# Reshaping an antibody against an XRE family transcriptional regulator

The target is an XRE family transcriptional regulator from Parafrankia sp. EUN1f.

Target sequence: MMAVMASTTVRVDGTEIRRRRIWLRYPQREMAAKIGMDQGYLSRLECGRRDRVSVQMLARIEAHLGRLDEPASTPRPSIPVESS

Starting antibody Fv, with heavy (HC) and light (LC) chains each numbered sequentially: VH: QVQLQQSDAELVKPGASVKISCKASGYTFTRYIMHWAKQKPEQGLEWIGYIDPKKGSTKYNEKFKGKATLTADKSSSTAYMQLNSLTSEDSAVYFCKRGHLDHWGQGTTLTVSS VL: DIQMTQSPASLSVSVGETVTITCRASENIFFGLAWYQQKQGKSPQLLVYATEELGDGVPSRFSGSGSGTQYSLKINSLQSEDFGSYYCQHFRNYPYTFGGGTRLEIK

Predicted structure:
Amino acid sequence: MMAVMASTTVRVDGTEIRRRRIWLRYPQREMAAKIGMDQGYLSRLECGRRDRVSVQMLARIEAHLGRLDEPASTPRPSIPVESS
Amino acid sequence: QVQLQQSDAELVKPGASVKISCKASGYTFTRYIMHWAKQKPEQGLEWIGYIDPKKGSTKYNEKFKGKATLTADKSSSTAYMQLNSLTSEDSAVYFCKRGHLDHWGQGTTLTVSS
Amino acid sequence: DIQMTQSPASLSVSVGETVTITCRASENIFFGLAWYQQKQGKSPQLLVYATEELGDGVPSRFSGSGSGTQYSLKINSLQSEDFGSYYCQHFRNYPYTFGGGTRLEIK
Repeated sequence: MMAVMASTTVRVDGTEIRRRRIWLRYPQREMAAKIGMDQGYLSRLECGRRDRVSVQMLARIEAHLGRLDEPASTPRPSIPVESS
Repeated sequence: QVQLQQSDAELVKPGASVKISCKASGYTFTRYIMHWAKQKPEQGLEWIGYIDPKKGSTKYNEKFKGKATLTADKSSSTAYMQLNSLTSEDSAVYFCKRGHLDHWGQGTTLTVSS
Repeated sequence: DIQMTQSPASLSVSVGETVTITCRASENIFFGLAWYQQKQGKSPQLLVYATEELGDGVPSRFSGSGSGTQYSLKINSLQSEDFGSYYCQHFRNYPYTFGGGTRLEIK
């Protein structure tokens, strides 16, 4: 069991997480539940008040949103805030 | 409805090059990454790489660097894969695939025969 | 590269039975796994992504599960249209390798 490494964290771009989640029409509460994150923490990530997640949590986010170091490949816009 | 229409089967000689096309319709071409995969008869699938058709940026499986070149033409909503220096090991069915979500092209059979 | 070991390679079962297909990754893939169905002479089609999320229009008799390095696809109450080949694929790191496949034959 590799429990001792659960606290390794990485910086993430919370703005990109928010953009992809909204693009997928994924309610914040539902996504938080699916990835096993406190919704308040996801909210703070998305607004920039927090910027770190565990390596394991990043992998769960990316299983749903795609790798954050790849271009977005999501099907539907749901927010008019995109500029390019 | 979403459709990915690939070019017809190819029969080519060793050492040649081929360019397989994948024409997209029924959705906004530039909003989805296009993946490519190889399937040999009676063997499994191999991931070749992807192209972002909006930016033209690519990512390749190292196994296929130098073998495959991925491009996209936004004006025709068509993705392309060029395969170079063909050998019998390149004989396979090749698929294009839209992102994670669902849609594969019908496949293009490539036969490399001397 | 992450190796995906899929088992069984083939399986012969009757309509109405329950089938489980497994994929083992050579390292933790953190739920980044999809399952595809490929009928003879056809393209693969998505069944499951993110370990347990069903693709659009996929019957609920299909379910995915797993974590870490061990993942499974379960087919409850097998139907005649379910025969064909099944593949897993991971999306953890490049290259996005596939499992070797499982051929499901209906008795």

All structures and changes in binding described here are predicted, not measured.

## Variant 1

When HC Y32->R and LC R92->L are applied, binding should weaken. In the starting design, our first reference, HC Y32 rests against target T74 and LC R92 makes a backbone hydrogen bond to target R67. The variant cannot be placed reliably on the target, so neither mutation can be singled out.

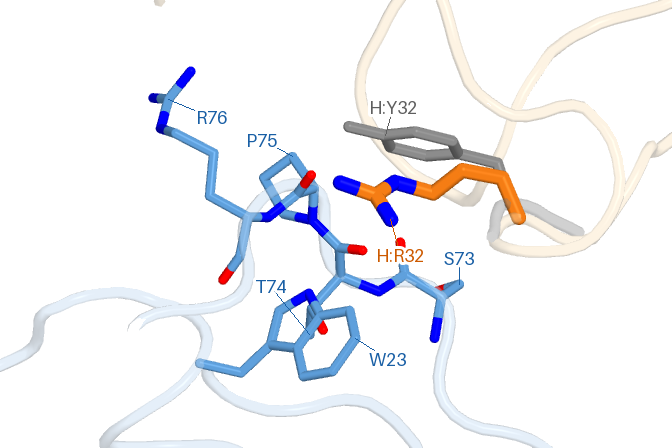
HC Y32->R overlaid on the reference pose, with the old side chain gray, the new one orange, and target residues including T74 and R76 blue. Each close-up shows one of several predicted models, with close polar atoms joined by dashes; a bond that most other predictions lack is treated as absent in the text.

## Variant 2

If HC I33->R, HC Y50->W and HC D52->S are introduced, binding is predicted to weaken. The original residues lie along a target loop: I33 against P71 and S73, Y50 against E70, and D52 against P71. No dependable pose emerges, though the bulkier arginine and tryptophan may crowd that loop. The reference stays.

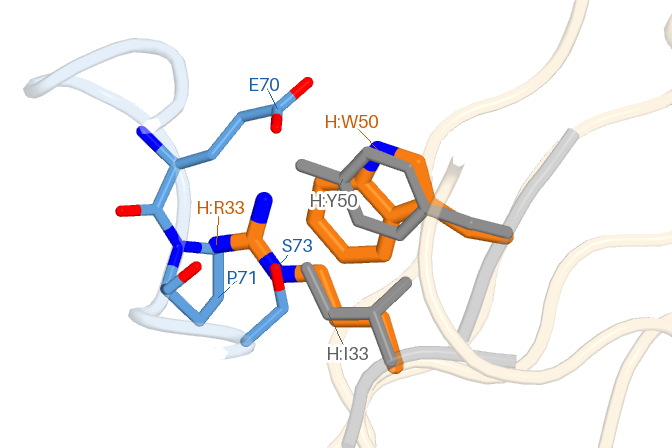
HC I33->R and Y50->W on the reference pose, beside target E70, P71 and S73.

## Variant 3

Were the binder to take on HC I33->N, LC N93->F and LC Y94->P, the expected result would be weaker binding. In the reference, LC N93 hydrogen-bonds to target R67, and LC Y94 to target E70. The new arrangement is uncertain, but neither phenylalanine nor proline has a side chain capable of those bonds. Nothing is kept.

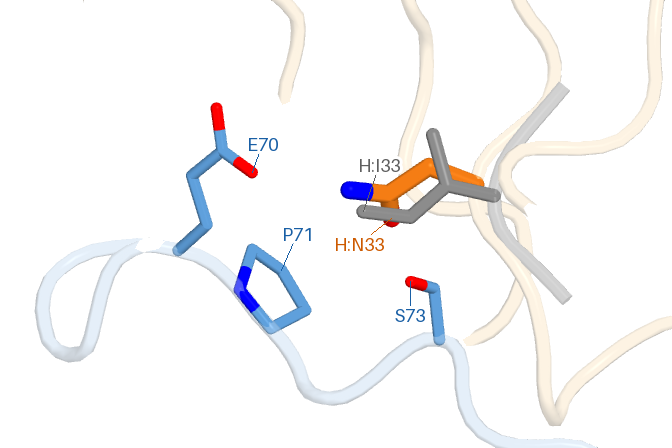
HC I33->N on the reference pose, near target E70, P71 and S73.

## Variant 4

With HC Y32->V, HC D52->T and HC L101->D, predicted binding suffers, and the reference stands. The original side chains touch target T74, P71 and P75, respectively. Shrinking a ring and putting a charge beside a proline could both cost nonpolar contact, although the modelled complex is too uncertain to confirm it.

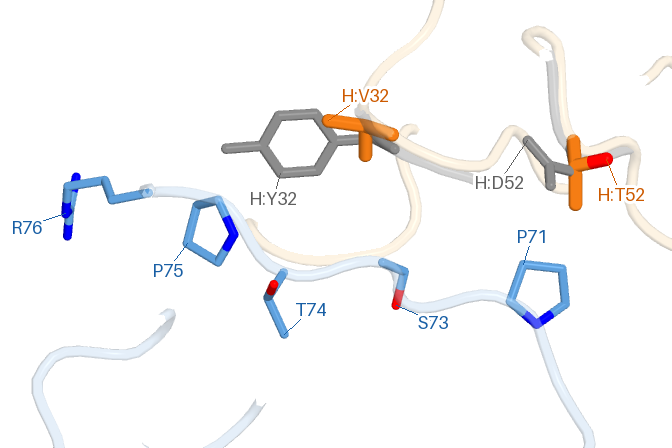
HC Y32->V and D52->T on the reference pose, near target P71, T74 and P75.

## Variant 5

The variant carrying HC I33->V and HC Y50->F is predicted to bind about as well as the reference, and is not adopted. Valine keeps target P71 but lets go of S73, while phenylalanine still lies against target E70. The HC Y32 contact with target T74 and the LC N93 hydrogen bond to target R67 also disappear. Those interactions, like the hydroxyl of HC Y50, seem dispensable here.

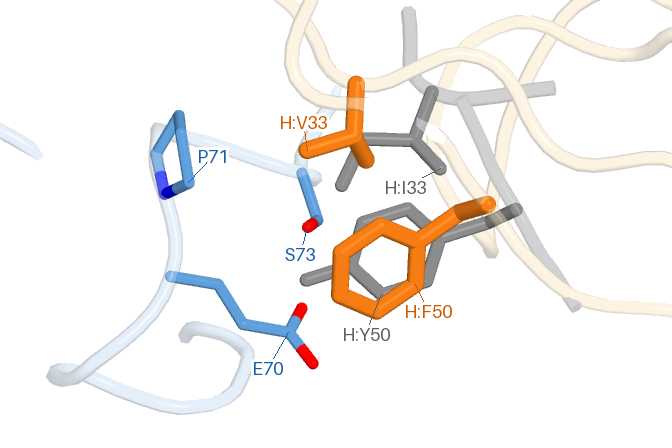
HC I33->V and Y50->F beside target E70, P71 and S73.

## Variant 6

The expectation is that HC R31->D, HC K54->S and LC Y96->W weaken binding, so they are dropped. HC R31 only grazes the target and HC K54 has no lasting contact, whereas LC Y96 leans on target R67 and hydrogen-bonds to E70. Losing that tyrosine is the natural suspect, but there is no trustworthy pose to check.

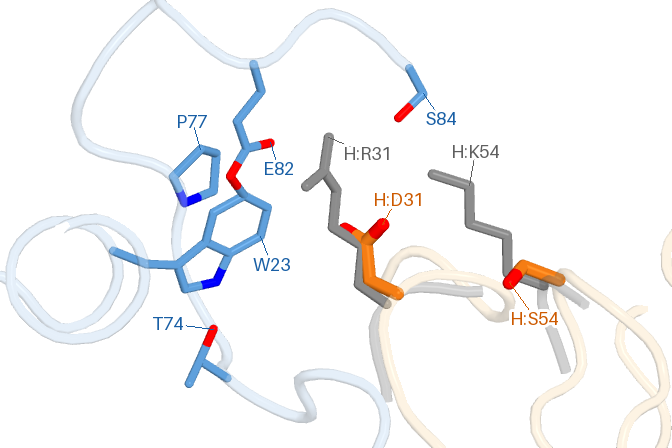
HC R31->D and K54->S on the reference pose, with target W23, T74, P77 and E82.

## Variant 7

When LC F91->P, LC N93->G and LC Y94->T are applied, the hold on the target should loosen. This part of the third LC binding loop faces target R67 and E70. Its new contacts are unresolved, but proline and glycine may reshape it, and threonine lacks tyrosine's reach toward E70. The reference is unchanged.

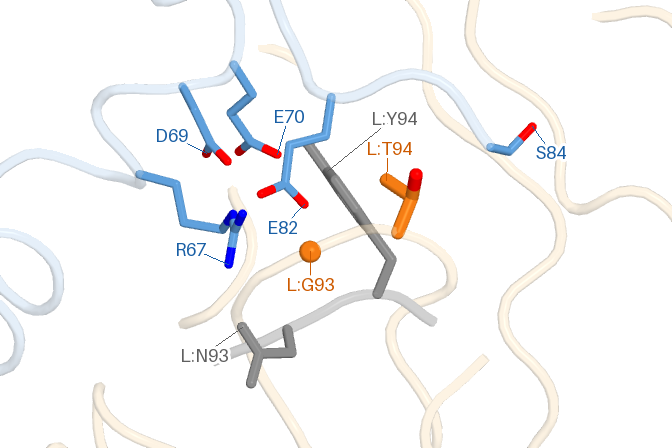
LC Y94->T and N93->G with target R67, D69 and E70.

## Variant 8

If HC R31->L, LC F31->E and LC E53->Y are introduced, binding is expected to decline. In the reference, LC F31 touches target R60, while LC E53 sits against target H64 and forms a salt bridge with K34. The variant's placement is unclear, but neutral tyrosine cannot preserve that charge pair, which may contribute. The mutations are discarded.

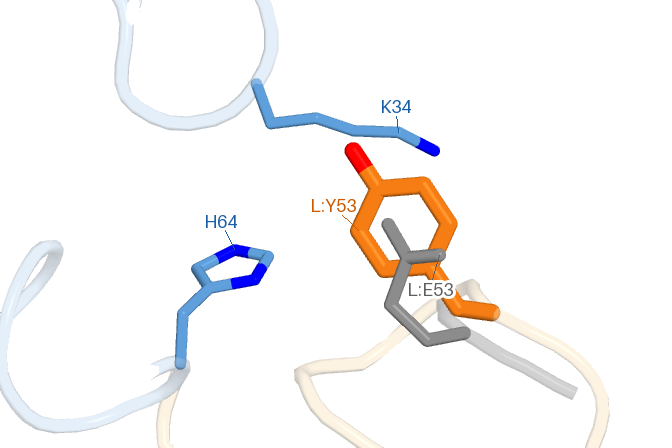
LC E53->Y on the reference pose, beside target K34 and H64.

## Variant 9

Were the binder to take on HC Y50->Q, LC F30->Y and LC Y96->L, predicted affinity would fall. The reference, which is retained, sets LC F30 against target Q56 and A59, and both tyrosines against target E70. Removing their rings plausibly leaves E70 poorly held, though no convincing pose shows this.

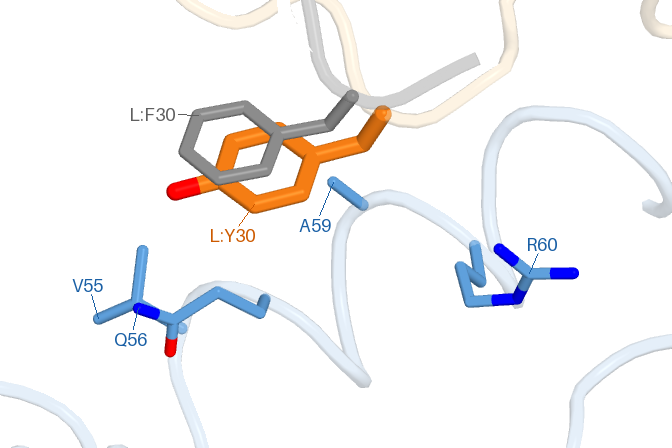
LC F30->Y on the reference pose, near target Q56, A59 and R60.

## Variant 10

With HC I33->N, HC S57->M and LC Y96->E, modelled binding suffers, and the starting design remains the reference. HC S57 has no stable contact to lose, but HC I33 offers target P71 a nonpolar surface and LC Y96 hydrogen-bonds to target E70. A glutamate there could repel E70, a guess in the absence of a reliable structure.

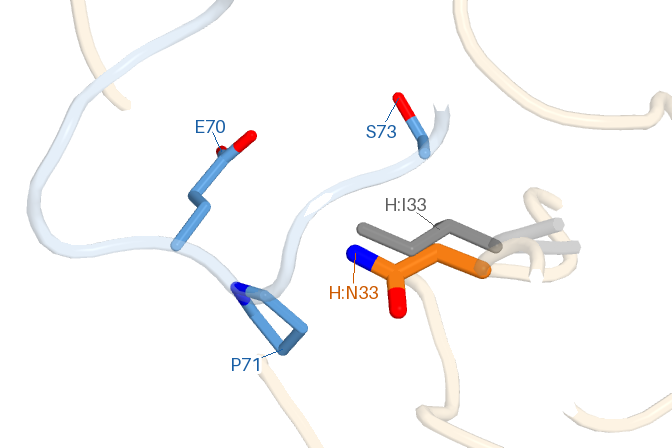
HC I33->N overlaid on the reference pose, with target E70, P71 and S73.

## Variant 11

The variant carrying HC Y32->P and LC F91->Y is predicted to be a far stronger binder, and becomes the reference. LC F91 only brushes target R67, whereas the tyrosine settles against target A63 and hydrogen-bonds to its backbone. HC position 32 trades target T74 for P75, HC H100 gains target G66, and HC I33 loses target S73.

An added hydroxyl anchoring the end of a target helix is an attractive explanation. Proline may also help by stiffening its loop, and the two effects cannot be separated.

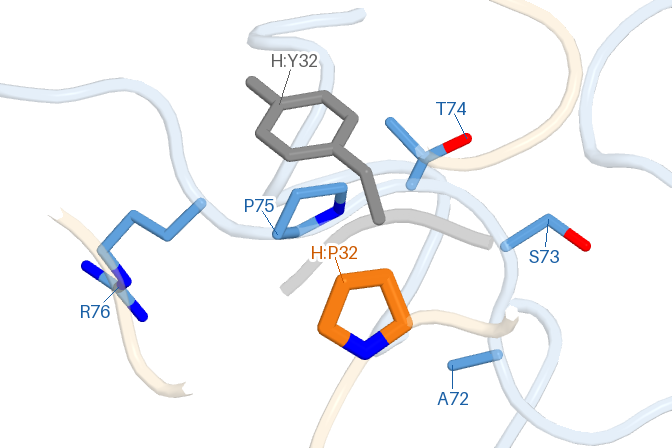
HC Y32->P beside target S73, T74 and P75.

## Variant 12

The prediction is that HC L101->E, LC R92->L and LC N93->Q weaken binding, so none carries forward. The pose shifts, and HC position 101 leaves target L24 to hydrogen-bond with the backbone of I79. LC L92 meets target E62 and A63 in place of A59, keeping the backbone bond to R67. However, the longer LC Q93 loses asparagine's hydrogen bond to R67, and HC H100 comes off target G66. Together, these losses may outweigh the gains.

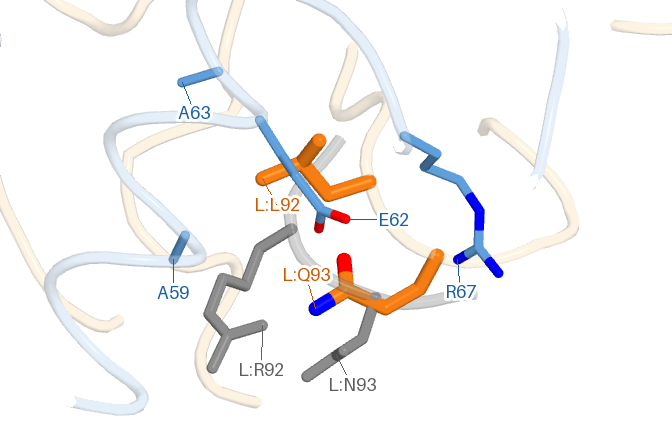
LC R92->L and N93->Q with target A59, E62, A63 and R67.

## Variant 13

When HC I33->A, HC L101->E and LC F31->P are applied, binding should strengthen, and this becomes the reference. Where LC F31 touches target R60, proline fits along the helix at A59, R60 and A63. LC F30 loses target A59, and LC R92 no longer sits close to the like charge of target R67.

HC E101 gives up leucine's contact with target L24, and HC A33 only skims target E70 and P71, which isoleucine presses against. Meanwhile HC H35 gains a hydrogen bond to E70. That bond and the broader helix contact may more than repay the lost packing.

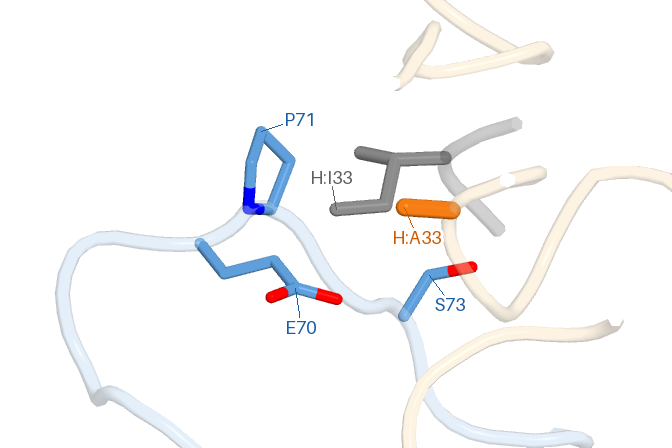
HC I33->A beside target E70, P71 and S73.

## Variant 14

If HC A33->V, HC Y50->S and HC D52->P are introduced, binding is predicted to weaken sharply, and the reference holds. Valine adds contact with target P71 and S73 and a backbone bond to A72, while proline keeps P71. But serine loses tyrosine's contact with target E70 and P71, and the HC H35 bond to E70 goes too. LC Y94 and R92 also stop pressing on target R67 and A59, respectively. The missing ring is a likely cause, though it is not tested alone.

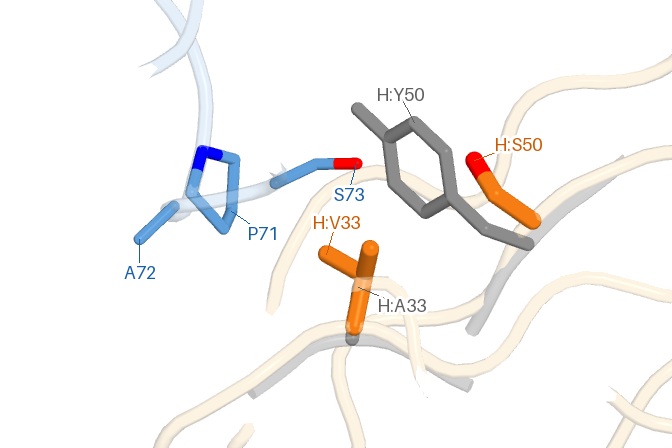
HC A33->V and Y50->S near target P71, A72 and S73, with the reference laid onto the new pose.

## Variant 15

Were the binder to take on HC R31->I, HC A33->V and HC H35->R, the result would be a large predicted loss of binding. In the reference, which stays, HC R31 lies against target W23, HC A33 grazes target P71, and HC H35 hydrogen-bonds to target E70. Arginine complements E70 in charge but may be too long for histidine's space. Without a credible pose, that remains conjecture.

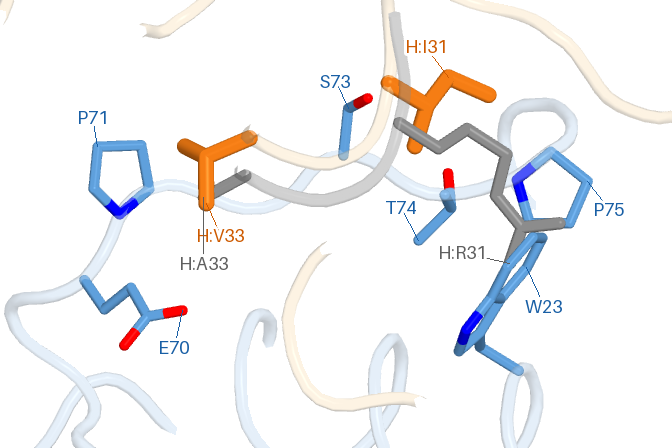
HC R31->I and A33->V on the reference pose, with target W23, E70 and P71.

## Variant 16

With HC R31->S, HC D52->N and LC R92->L, predicted binding improves, giving a new reference. HC S31 gives up target W23 and lightly touches the loop from P71 to R76, while HC N52 keeps P71. LC L92 extends arginine's contact with target A59 to E62 and A63, retaining the backbone bond to R67. As the pose shifts, HC P32 gains target A72 and LC Y94 hydrogen-bonds to R67.

Leucine plausibly suits this alanine-bearing helix face. Yet it also appears in variants 1 and 12, so any benefit seems to depend on its surroundings.

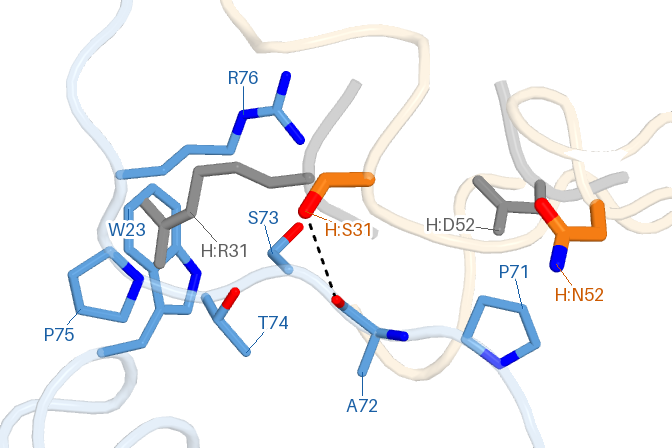
HC R31->S and D52->N with target W23, P71, A72 and R76.

## Variant 17

The expectation is that HC P32->E and HC Y50->L greatly weaken binding, so both are set aside. Proline's contact with target A72 and S73, and tyrosine's with E70 and P71, give way to glancing touches. In the shifted pose, HC A33 loses target P71 and HC H35 switches from target E70 to S73. New backbone bonds from HC A33 and G99 to target A72 and T74 apparently cannot compensate.

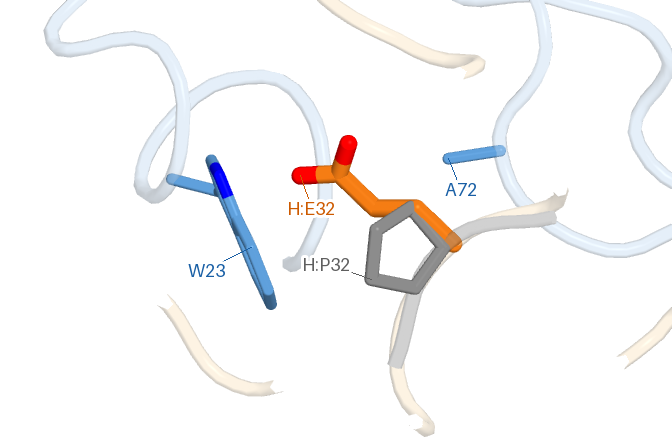
HC P32->E near target W23 and A72, with the reference laid onto the new pose.

## What the target wants

The best design is variant 16, predicted to bind far better than the start. It carries HC R31->S, Y32->P, I33->A, D52->N and L101->E, with LC F31->P, F91->Y and R92->L.

Final sequence: VH: QVQLQQSDAELVKPGASVKISCKASGYTFTSPAMHWAKQKPEQGLEWIGYINPKKGSTKYNEKFKGKATLTADKSSSTAYMQLNSLTSEDSAVYFCKRGHEDHWGQGTTLTVSS VL: DIQMTQSPASLSVSVGETVTITCRASENIFPGLAWYQQKQGKSPQLLVYATEELGDGVPSRFSGSGSGTQYSLKINSLQSEDFGSYYCQHYLNYPYTFGGGTRLEIK

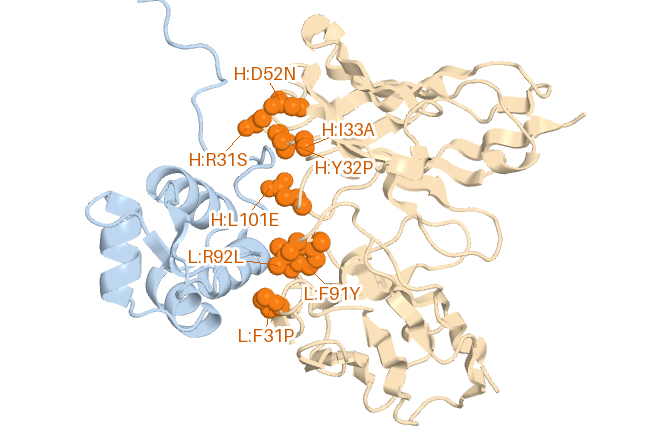
The final complex, with the target pale blue, the binder pale orange, and side chains that differ from the start as orange spheres.

Along the target helix from A59 to H64, the predictions favor compact nonpolar side chains at LC P31, A50 and L92. Polar anchors accompany them: LC Y91 bonds to the backbone of target A63, and acidic LC E53 pairs with target K34.

Around target R67 and E70, they favor hydrogen-bonding rings, namely LC Y94 and Y96 and HC H35 and H100. Target E70 and P71 appear to want an aromatic at HC position 50, where phenylalanine also seems tolerated. Small HC P32 and A33 follow the target loop from P71 to S73, with HC N52 alongside P71.

The predictions argue against removing the ring at HC position 50, replacing LC Y94 or Y96, neutralizing LC E53, or putting charged side chains at HC positions 32, 33 or 35. Because every mutation arrives with others, these preferences are best read as a favored combination.